Reading the Interface of a Minibinder for an ArsR Regulator

A tryptophan sits on a helix of the target, an ArsR family transcriptional regulator, with a phenylalanine about two turns along. A helical minibinder of 63 residues lies against them and reaches across to neighboring helices. All structures and binding changes here are computed, not measured.

The target's sequence is: MRNQEAAGDPFEALGDPNRREILRLLSGGDKPVREIADAMTISRPAVSRHLRVLKDAGMVTEQARGTRRIYHLQERGMYAVQAYLERIWGEAAVRFRLLAENLPEASDQEAER

The starting binder's sequence is: SLEEKFDEVLEEAEKQGNKPDAILLFLFVLYLEGKIDEEELKRLHERAMEFIEKKEKEEEEEQ

Co-folded model of the target and the binder:
């Protein structure tokens, strides 16, 4: 089992519901801290601390755009979680992922022709 | 269907004694990658929770 104790652990990072909500917000588009915080019930400093944990775990990255920092989802931490779970659950998990990837848009409209 | 293939994941996770949160993380990561949409995430999440609740109830009844 691979362990990233020197860097942030993506499993640990995903264990907090506030951090999952931040990731959900970012799945809808890249956002600055203020926009993330406006959509949440926790303080802006708390959001910033969560973003730091997520960044260390490879789940988000930031890019400077003028005077703002824009946060983006980053696939490295997500891939690590996916790869680990596929390793322990084997072909069942791999087949499920491949089915999801090969259905365009993951939309049920196309799958139900 | 996605549900049928997901049931195979649920059975494997139960066989290995994995905790419910691992199943939910698997789904959530696929959602974040855009592999399943929000409606699929909700449906599969509910399916997983029902599966887990059923297994917990079966274990309690065996005592």

Each candidate makes substitutions in the running best, initially the starting binder, and is compared with it.

Binder Leu2, on the first helix, rests against target Phe96, Leu99 and Ala100, while binder Glu12 lies on target Trp89. What is the expected affinity change for the Leu2Ser/Glu12Gln variant?

Result: A large predicted decrease, with no reliable placement of the binder. Small, polar serine probably leaves a hydrophobic patch uncovered, though glutamine may share the blame.

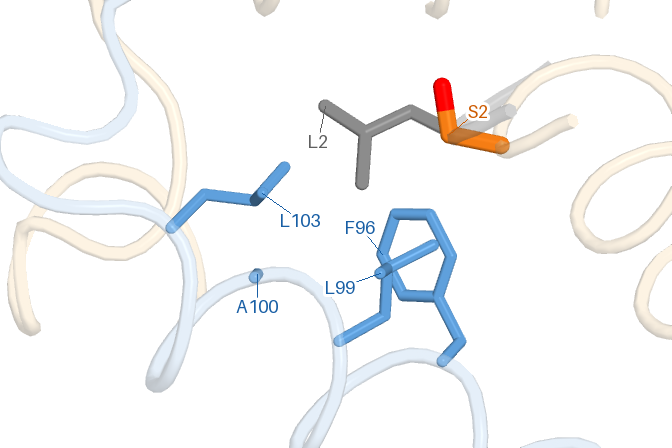
Leu2Ser laid onto the earlier pose near target Phe96, Leu99 and Ala100, with the old side chain gray, the new one orange and target residues blue. Dashes in these pictures mark polar contacts in a single prediction; the discussion ignores those that don't recur across predictions.

Binder Val9 sits among target Trp89, Ala92 and Phe96, and binder Val29, on the second helix, meets target Met78 and Val81. Does Val9Tyr/Val29Trp compromise predicted binding relative to the running best?

Result: Yes, severely, and the bound arrangement becomes uncertain. Either large ring could overcrowd a space suited to valine.

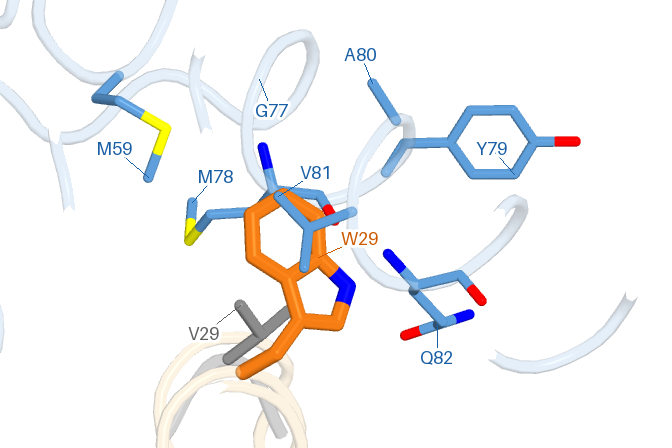
Val29Trp overlaid on the earlier pose near target Met78, Val81 and Gln82.

Binder Asn18, in a loop, hydrogen-bonds to target Trp89 and lies against it, and binder Ile23 touches the same residue. What's the predicted binding verdict on Asn18Leu/Ile23Met?

Result: Unfavorable: far weaker binding is expected, with no trustworthy pose. Leucine's side chain cannot hydrogen-bond, a plausible cause, but methionine's effect is not separated.

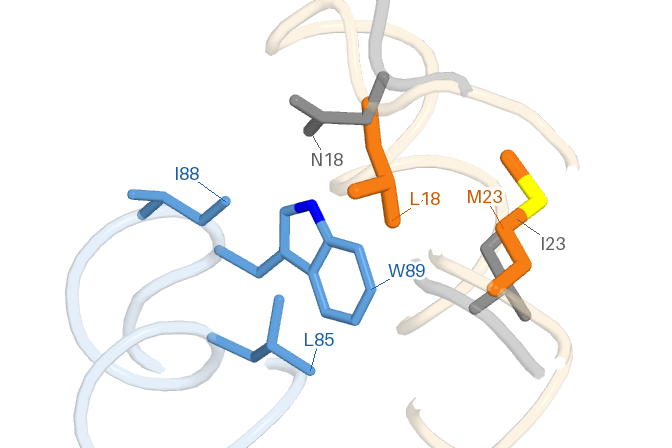
Asn18Leu/Ile23Met overlaid on the earlier pose beside target Leu85, Ile88 and Trp89.

Binder Ala13 also touches target Trp89, while binder Phe28 covers target Leu14, Arg20 and Leu23. How is affinity expected to change with Ala13Val/Phe28Met?

Result: It is predicted to fall sharply, and the complex is poorly defined. Branched valine may crowd the tryptophan, or methionine may be a poor substitute for a flat ring.

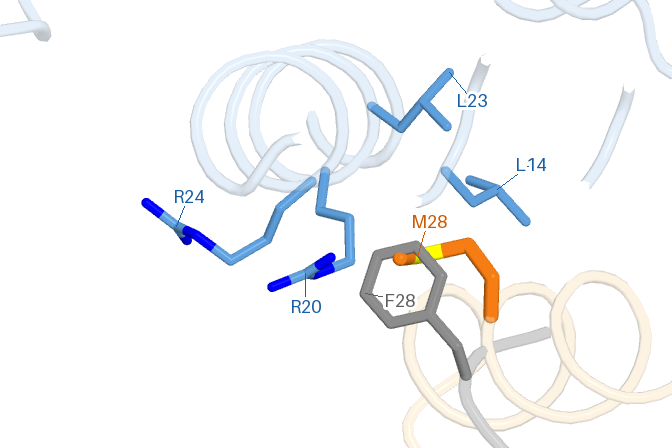
Phe28Met with target Leu14, Arg20, Leu23 and Arg24.

Leu2Phe puts an aromatic ring where the binder's leucine meets target Phe96, Leu99 and Ala100. Does it compromise modelled binding?

Result: Yes, greatly, leaving no dependable pose. Phenylalanine is hydrophobic too, so this single substitution suggests that size and shape matter here.

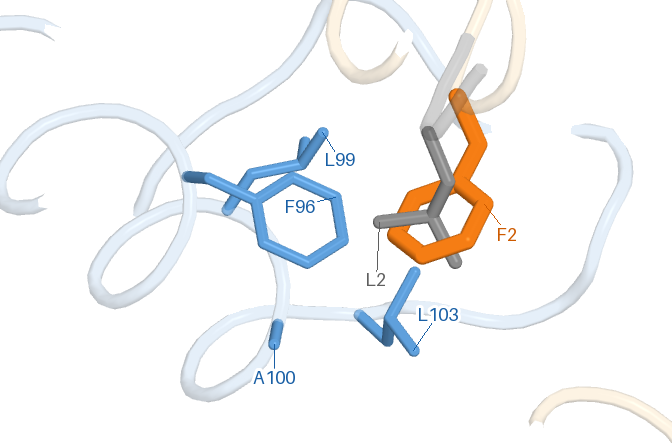
Leu2Phe with target Phe96, Leu99, Ala100 and Leu103.

Val9Trp replaces only the binder valine lying among target Trp89, Ala92 and Phe96. What's the predicted verdict?

Result: Unfavorable: modelled binding is much weaker and the binder's position is unresolved. There is probably no room for another ring between the target's aromatics, which would also fit the earlier candidate with tyrosine here.

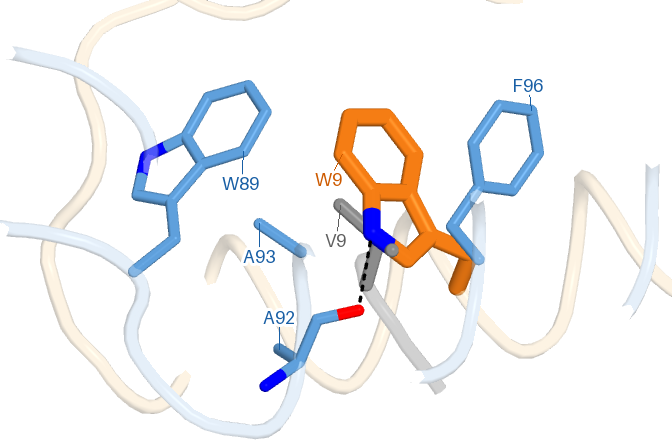
Val9Trp with target Trp89, Ala92, Ala93 and Phe96.

Binder Phe26, central in the second helix, contacts target Leu85, Trp89, Ala93 and Phe96. What is the expected affinity change for Phe26Tyr?

Result: A steep predicted decrease, without a credible pose. Tyrosine adds just a hydroxyl, but this hydrophobic pocket may offer it neither space nor a hydrogen-bonding partner.

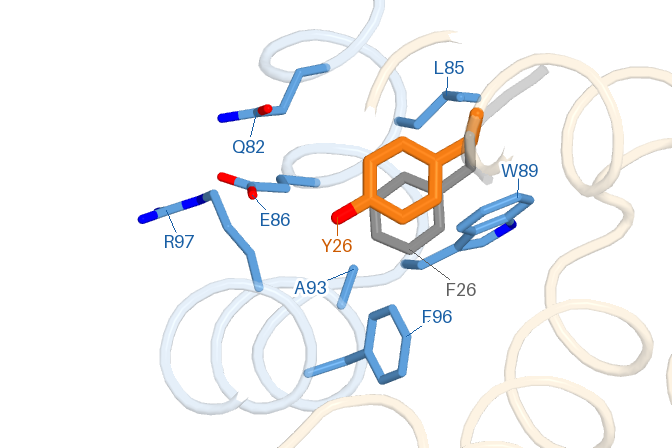
Phe26Tyr overlaid on the earlier pose among target Leu85, Trp89, Ala93 and Phe96.

Binder Ile23 lies against target Trp89, and Ile23Leu moves the branch in its side chain. Does this compromise predicted binding?

Result: No, it's a predicted improvement, and it becomes the running best. Leucine touches the same tryptophan, so the contacts do not explain the gain. It may fit more comfortably, or help because leucine generally favors helices more than isoleucine does.

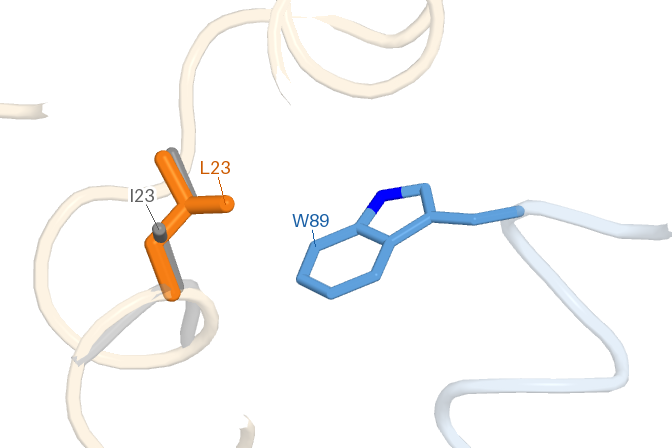
Ile23Leu beside target Trp89.

Binder Ser1 only grazes target Leu99, while binder Leu2 sits on the patch of target Phe96, Leu99 and Ala100. What's the predicted binding verdict on Ser1Ala/Leu2Lys?

Result: Unfavorable: much weaker binding is expected, and no convincing pose emerges. A charge on that patch is the likelier cause, although the alanine is not tested alone. Serine, phenylalanine and lysine at position 2 have all accompanied large predicted losses.

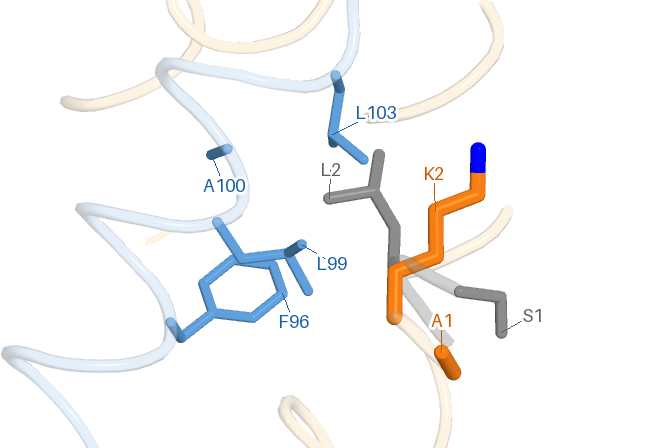
Ser1Ala/Leu2Lys near target Phe96, Leu99, Ala100 and Leu103.

Binder Phe26 fills the pocket between target Leu85, Trp89, Ala93 and Phe96, and binder Leu30 meets target Phe96 and Arg97. What affinity change is expected for Phe26Leu/Leu30Val?

Result: A large predicted decrease, with the docking left in doubt. Both side chains shrink, so either or both may leave gaps in the middle of the interface.

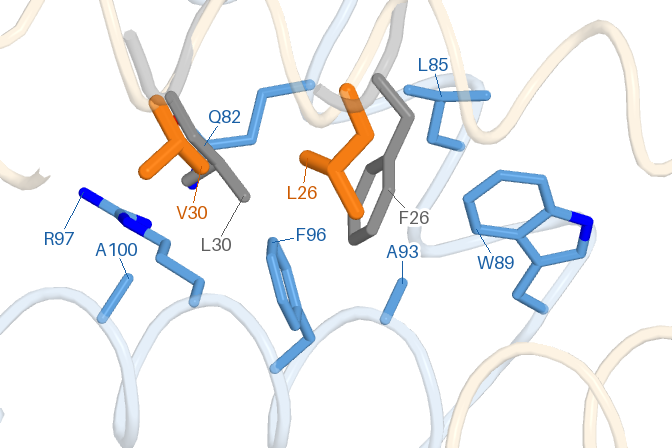
Phe26Leu/Leu30Val with target Leu85, Trp89, Phe96 and Arg97.

Binder Glu33, toward the end of the second helix, makes only glancing contact with target Tyr79 and Gln82. Does Glu33Met compromise modelled binding?

Result: No, it improves the prediction and joins Ile23Leu in the running best. Methionine settles against target Glu75, Met78, Tyr79 and Gln82. Binder Phe26 now reaches target Gln82 and Glu86, and binder Leu30 reaches Gln82, though binder Tyr31 loses its packing on target Arg24. A flexible, nonpolar chain probably fills this spot better than a carboxylate, which target Glu75 could also repel.

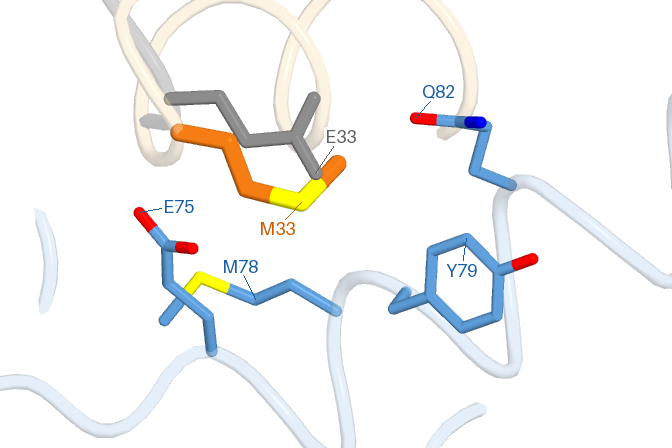
Glu33Met with target Glu75, Met78, Tyr79 and Gln82.

Binder Leu44 reaches from the third helix to target Phe96. What's the predicted verdict on Leu44Tyr?

Result: Unfavorable: weaker binding is expected. Tyrosine hardly meets Phe96, and a new contact between binder Val9 and target Ala93 does not compensate. The larger ring may be unable to occupy leucine's place.

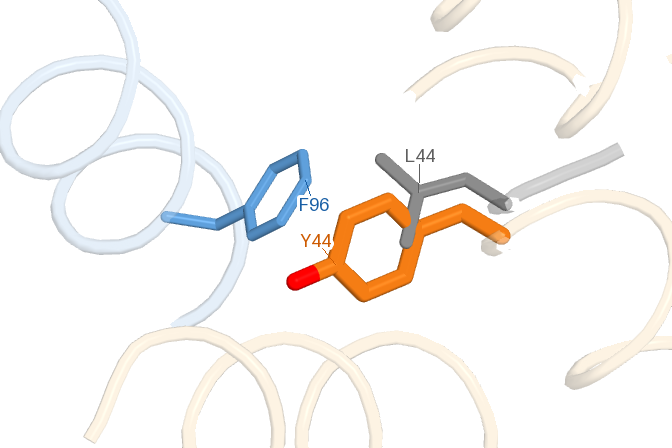
Leu44Tyr beside target Phe96.

Binder Leu30 now lies against target Gln82 and Phe96, while binder Glu56 has no lasting contact with the target. What is the expected affinity change for Leu30Phe/Glu56Ala?

Result: A large predicted decrease. Phenylalanine keeps leucine's partners and adds target Arg97 and Ala100, but binder Phe26 loses target Gln82 and Glu86, and binder Leu27 loses Phe96. The ring seems to gain contacts by displacing its neighbors, though an indirect effect of the alanine remains possible.

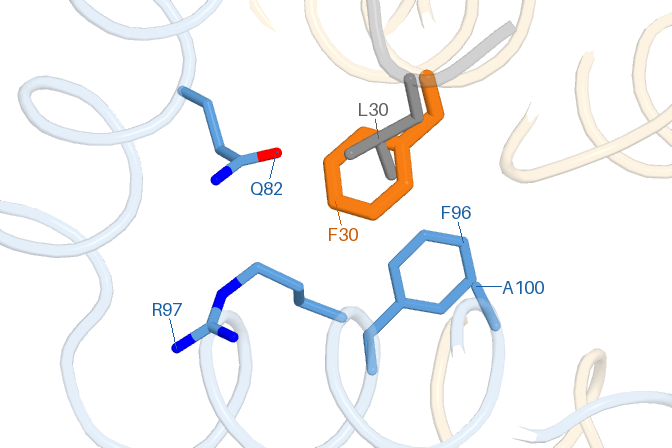
Leu30Phe with target Gln82, Phe96, Arg97 and Ala100.

Binder Phe6 leans on target Phe96, and binder Glu40, on the third helix, sits near the like charge of target Glu105. Does Phe6Leu/Glu40Arg compromise predicted binding?

Result: Yes, it does. Leucine still touches Phe96 and arginine lies against target Leu103 and Ala106, while binder Lys35 loses contact with target Arg97. Removing a repulsion is not enough here. The lost aromatic pairing may be the cost, but neither substitution is isolated.

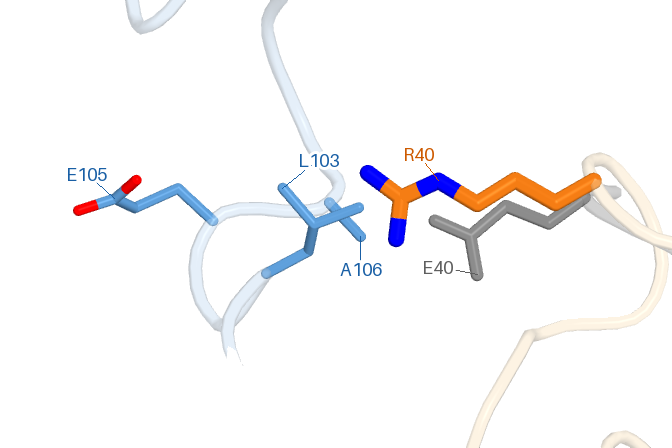
Glu40Arg with target Leu103, Glu105 and Ala106.

Binder Leu25, on the second helix, touches target Leu14. What's the predicted binding verdict on Leu25Ala?

Result: Indifferent: no real change is expected, and the running best stays. Alanine contacts target Phe11 instead, binder Tyr31 regains target Arg24, and binder Lys35 loses target Arg97. Leucine apparently contributes little here, or these shifts offset its loss.

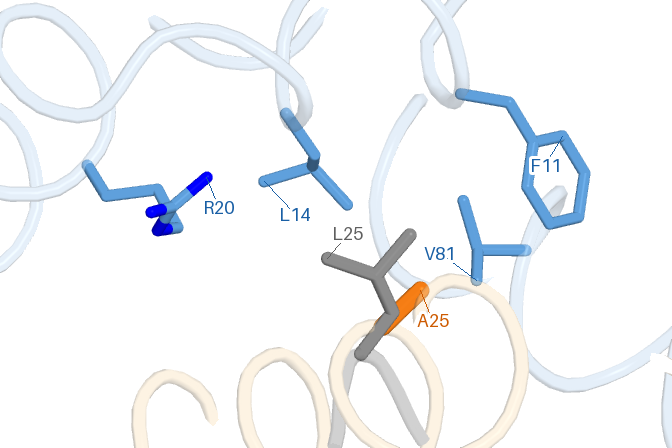
Leu25Ala with target Phe11, Leu14, Arg20 and Val81.

Binder Lys5 lies along target Phe96 and Leu99, and binder Leu25 rests on target Leu14. What affinity change is expected for Lys5Ala/Leu25Tyr?

Result: A predicted increase, and both substitutions enter the running best. Alanine keeps the Phe96 contact and tyrosine keeps Leu14, so no new partner explains the gain. Alanine favors helices and removes a positive charge that sat near target Arg95 in the starting design, while tyrosine offers a broader surface. Either could be responsible.

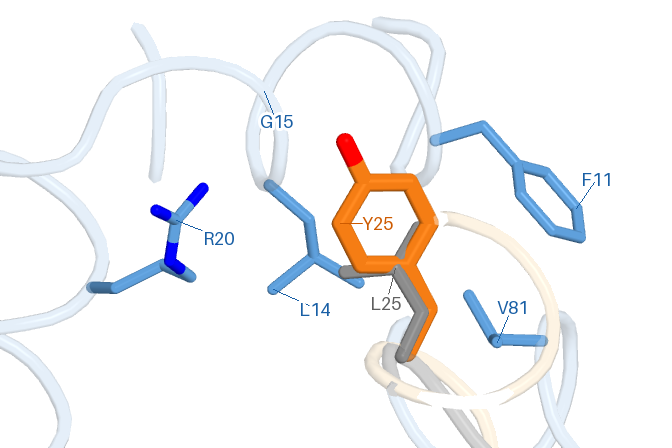
Leu25Tyr with target Phe11, Leu14, Gly15 and Arg20.

Binder Phe28 spreads over target Leu14, Arg20 and Leu23, close to target Arg24. Does Phe28Glu compromise modelled binding?

Result: Yes, it weakens it. Glutamate forms a salt bridge with Arg24 and still touches Arg20, but gives up both target leucines. The charge pair probably cannot repay the lost hydrophobic cover.

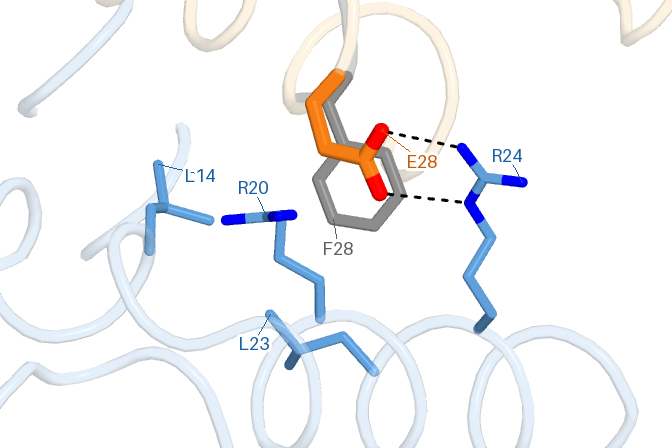
Phe28Glu with target Leu14, Arg20, Leu23 and Arg24.

Phe28Glu/Leu30Phe replaces both the binder ring over target Leu14, Arg20 and Leu23 and the binder leucine against target Gln82 and Phe96. What's the predicted verdict?

Result: Unfavorable: far weaker binding is expected. The salt bridge to target Arg24 returns, and phenylalanine again adds target Arg97 and Ala100. Binder Tyr25 picks up target Gly15 and binder Leu32 picks up Arg24, but binder Val9 and Leu27 lose target Phe96, and binder Phe26 loses target Glu86. The drop exceeds that of Phe28Glu alone, supporting the inference that a ring at position 30 disturbs the surrounding packing.

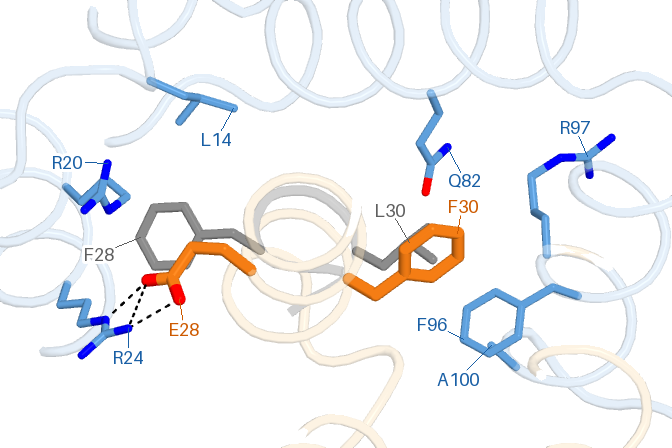
Phe28Glu/Leu30Phe with target Arg20, Arg24, Gln82, Phe96 and Arg97.

The best design overall carries Lys5Ala/Ile23Leu/Leu25Tyr/Glu33Met. It has a confidently modelled interface and is predicted to bind far better than the starting binder.

Its sequence is: SLEEAFDEVLEEAEKQGNKPDALLYFLFVLYLMGKIDEEELKRLHERAMEFIEKKEKEEEEEQ

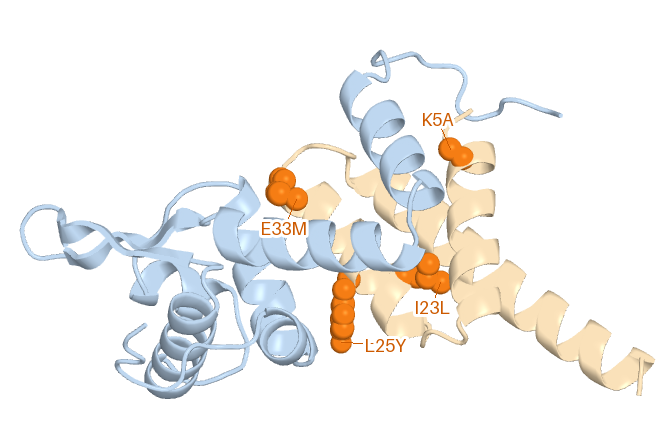
The final complex, with the target pale blue, the binder pale orange and side chains that differ from the start as orange spheres.

The predictions favor a close hydrophobic fit around target Trp89 and Phe96. Binder Phe26 contacts both and does best without a hydroxyl, while position 9 favors compact valine. Around Trp89, the preferred design has leucine at binder position 23 and retains Ala13 and the hydrogen-bonding Asn18. Around Phe96, it keeps leucines at binder positions 2, 30 and 44, along with Phe6.

Further along, the predictions favor methionine at binder position 33, against target Met78 and Tyr79, and phenylalanine at 28, over target Leu14 and Leu23. Binder position 25 is more tolerant, with tyrosine there and alanine at 5 favored as a pair. Salt bridges from binder Glu8 to target Arg95 and binder Lys35 to target Glu101 border the modelled interface, though neither is tested.

The predictions argue against aromatic rings at binder positions 2, 9, 30 and 44, against polar or charged groups on the hydrophobic patches, and against trading nonpolar packing for a salt bridge. They favor a new contact when it leaves the central packing intact.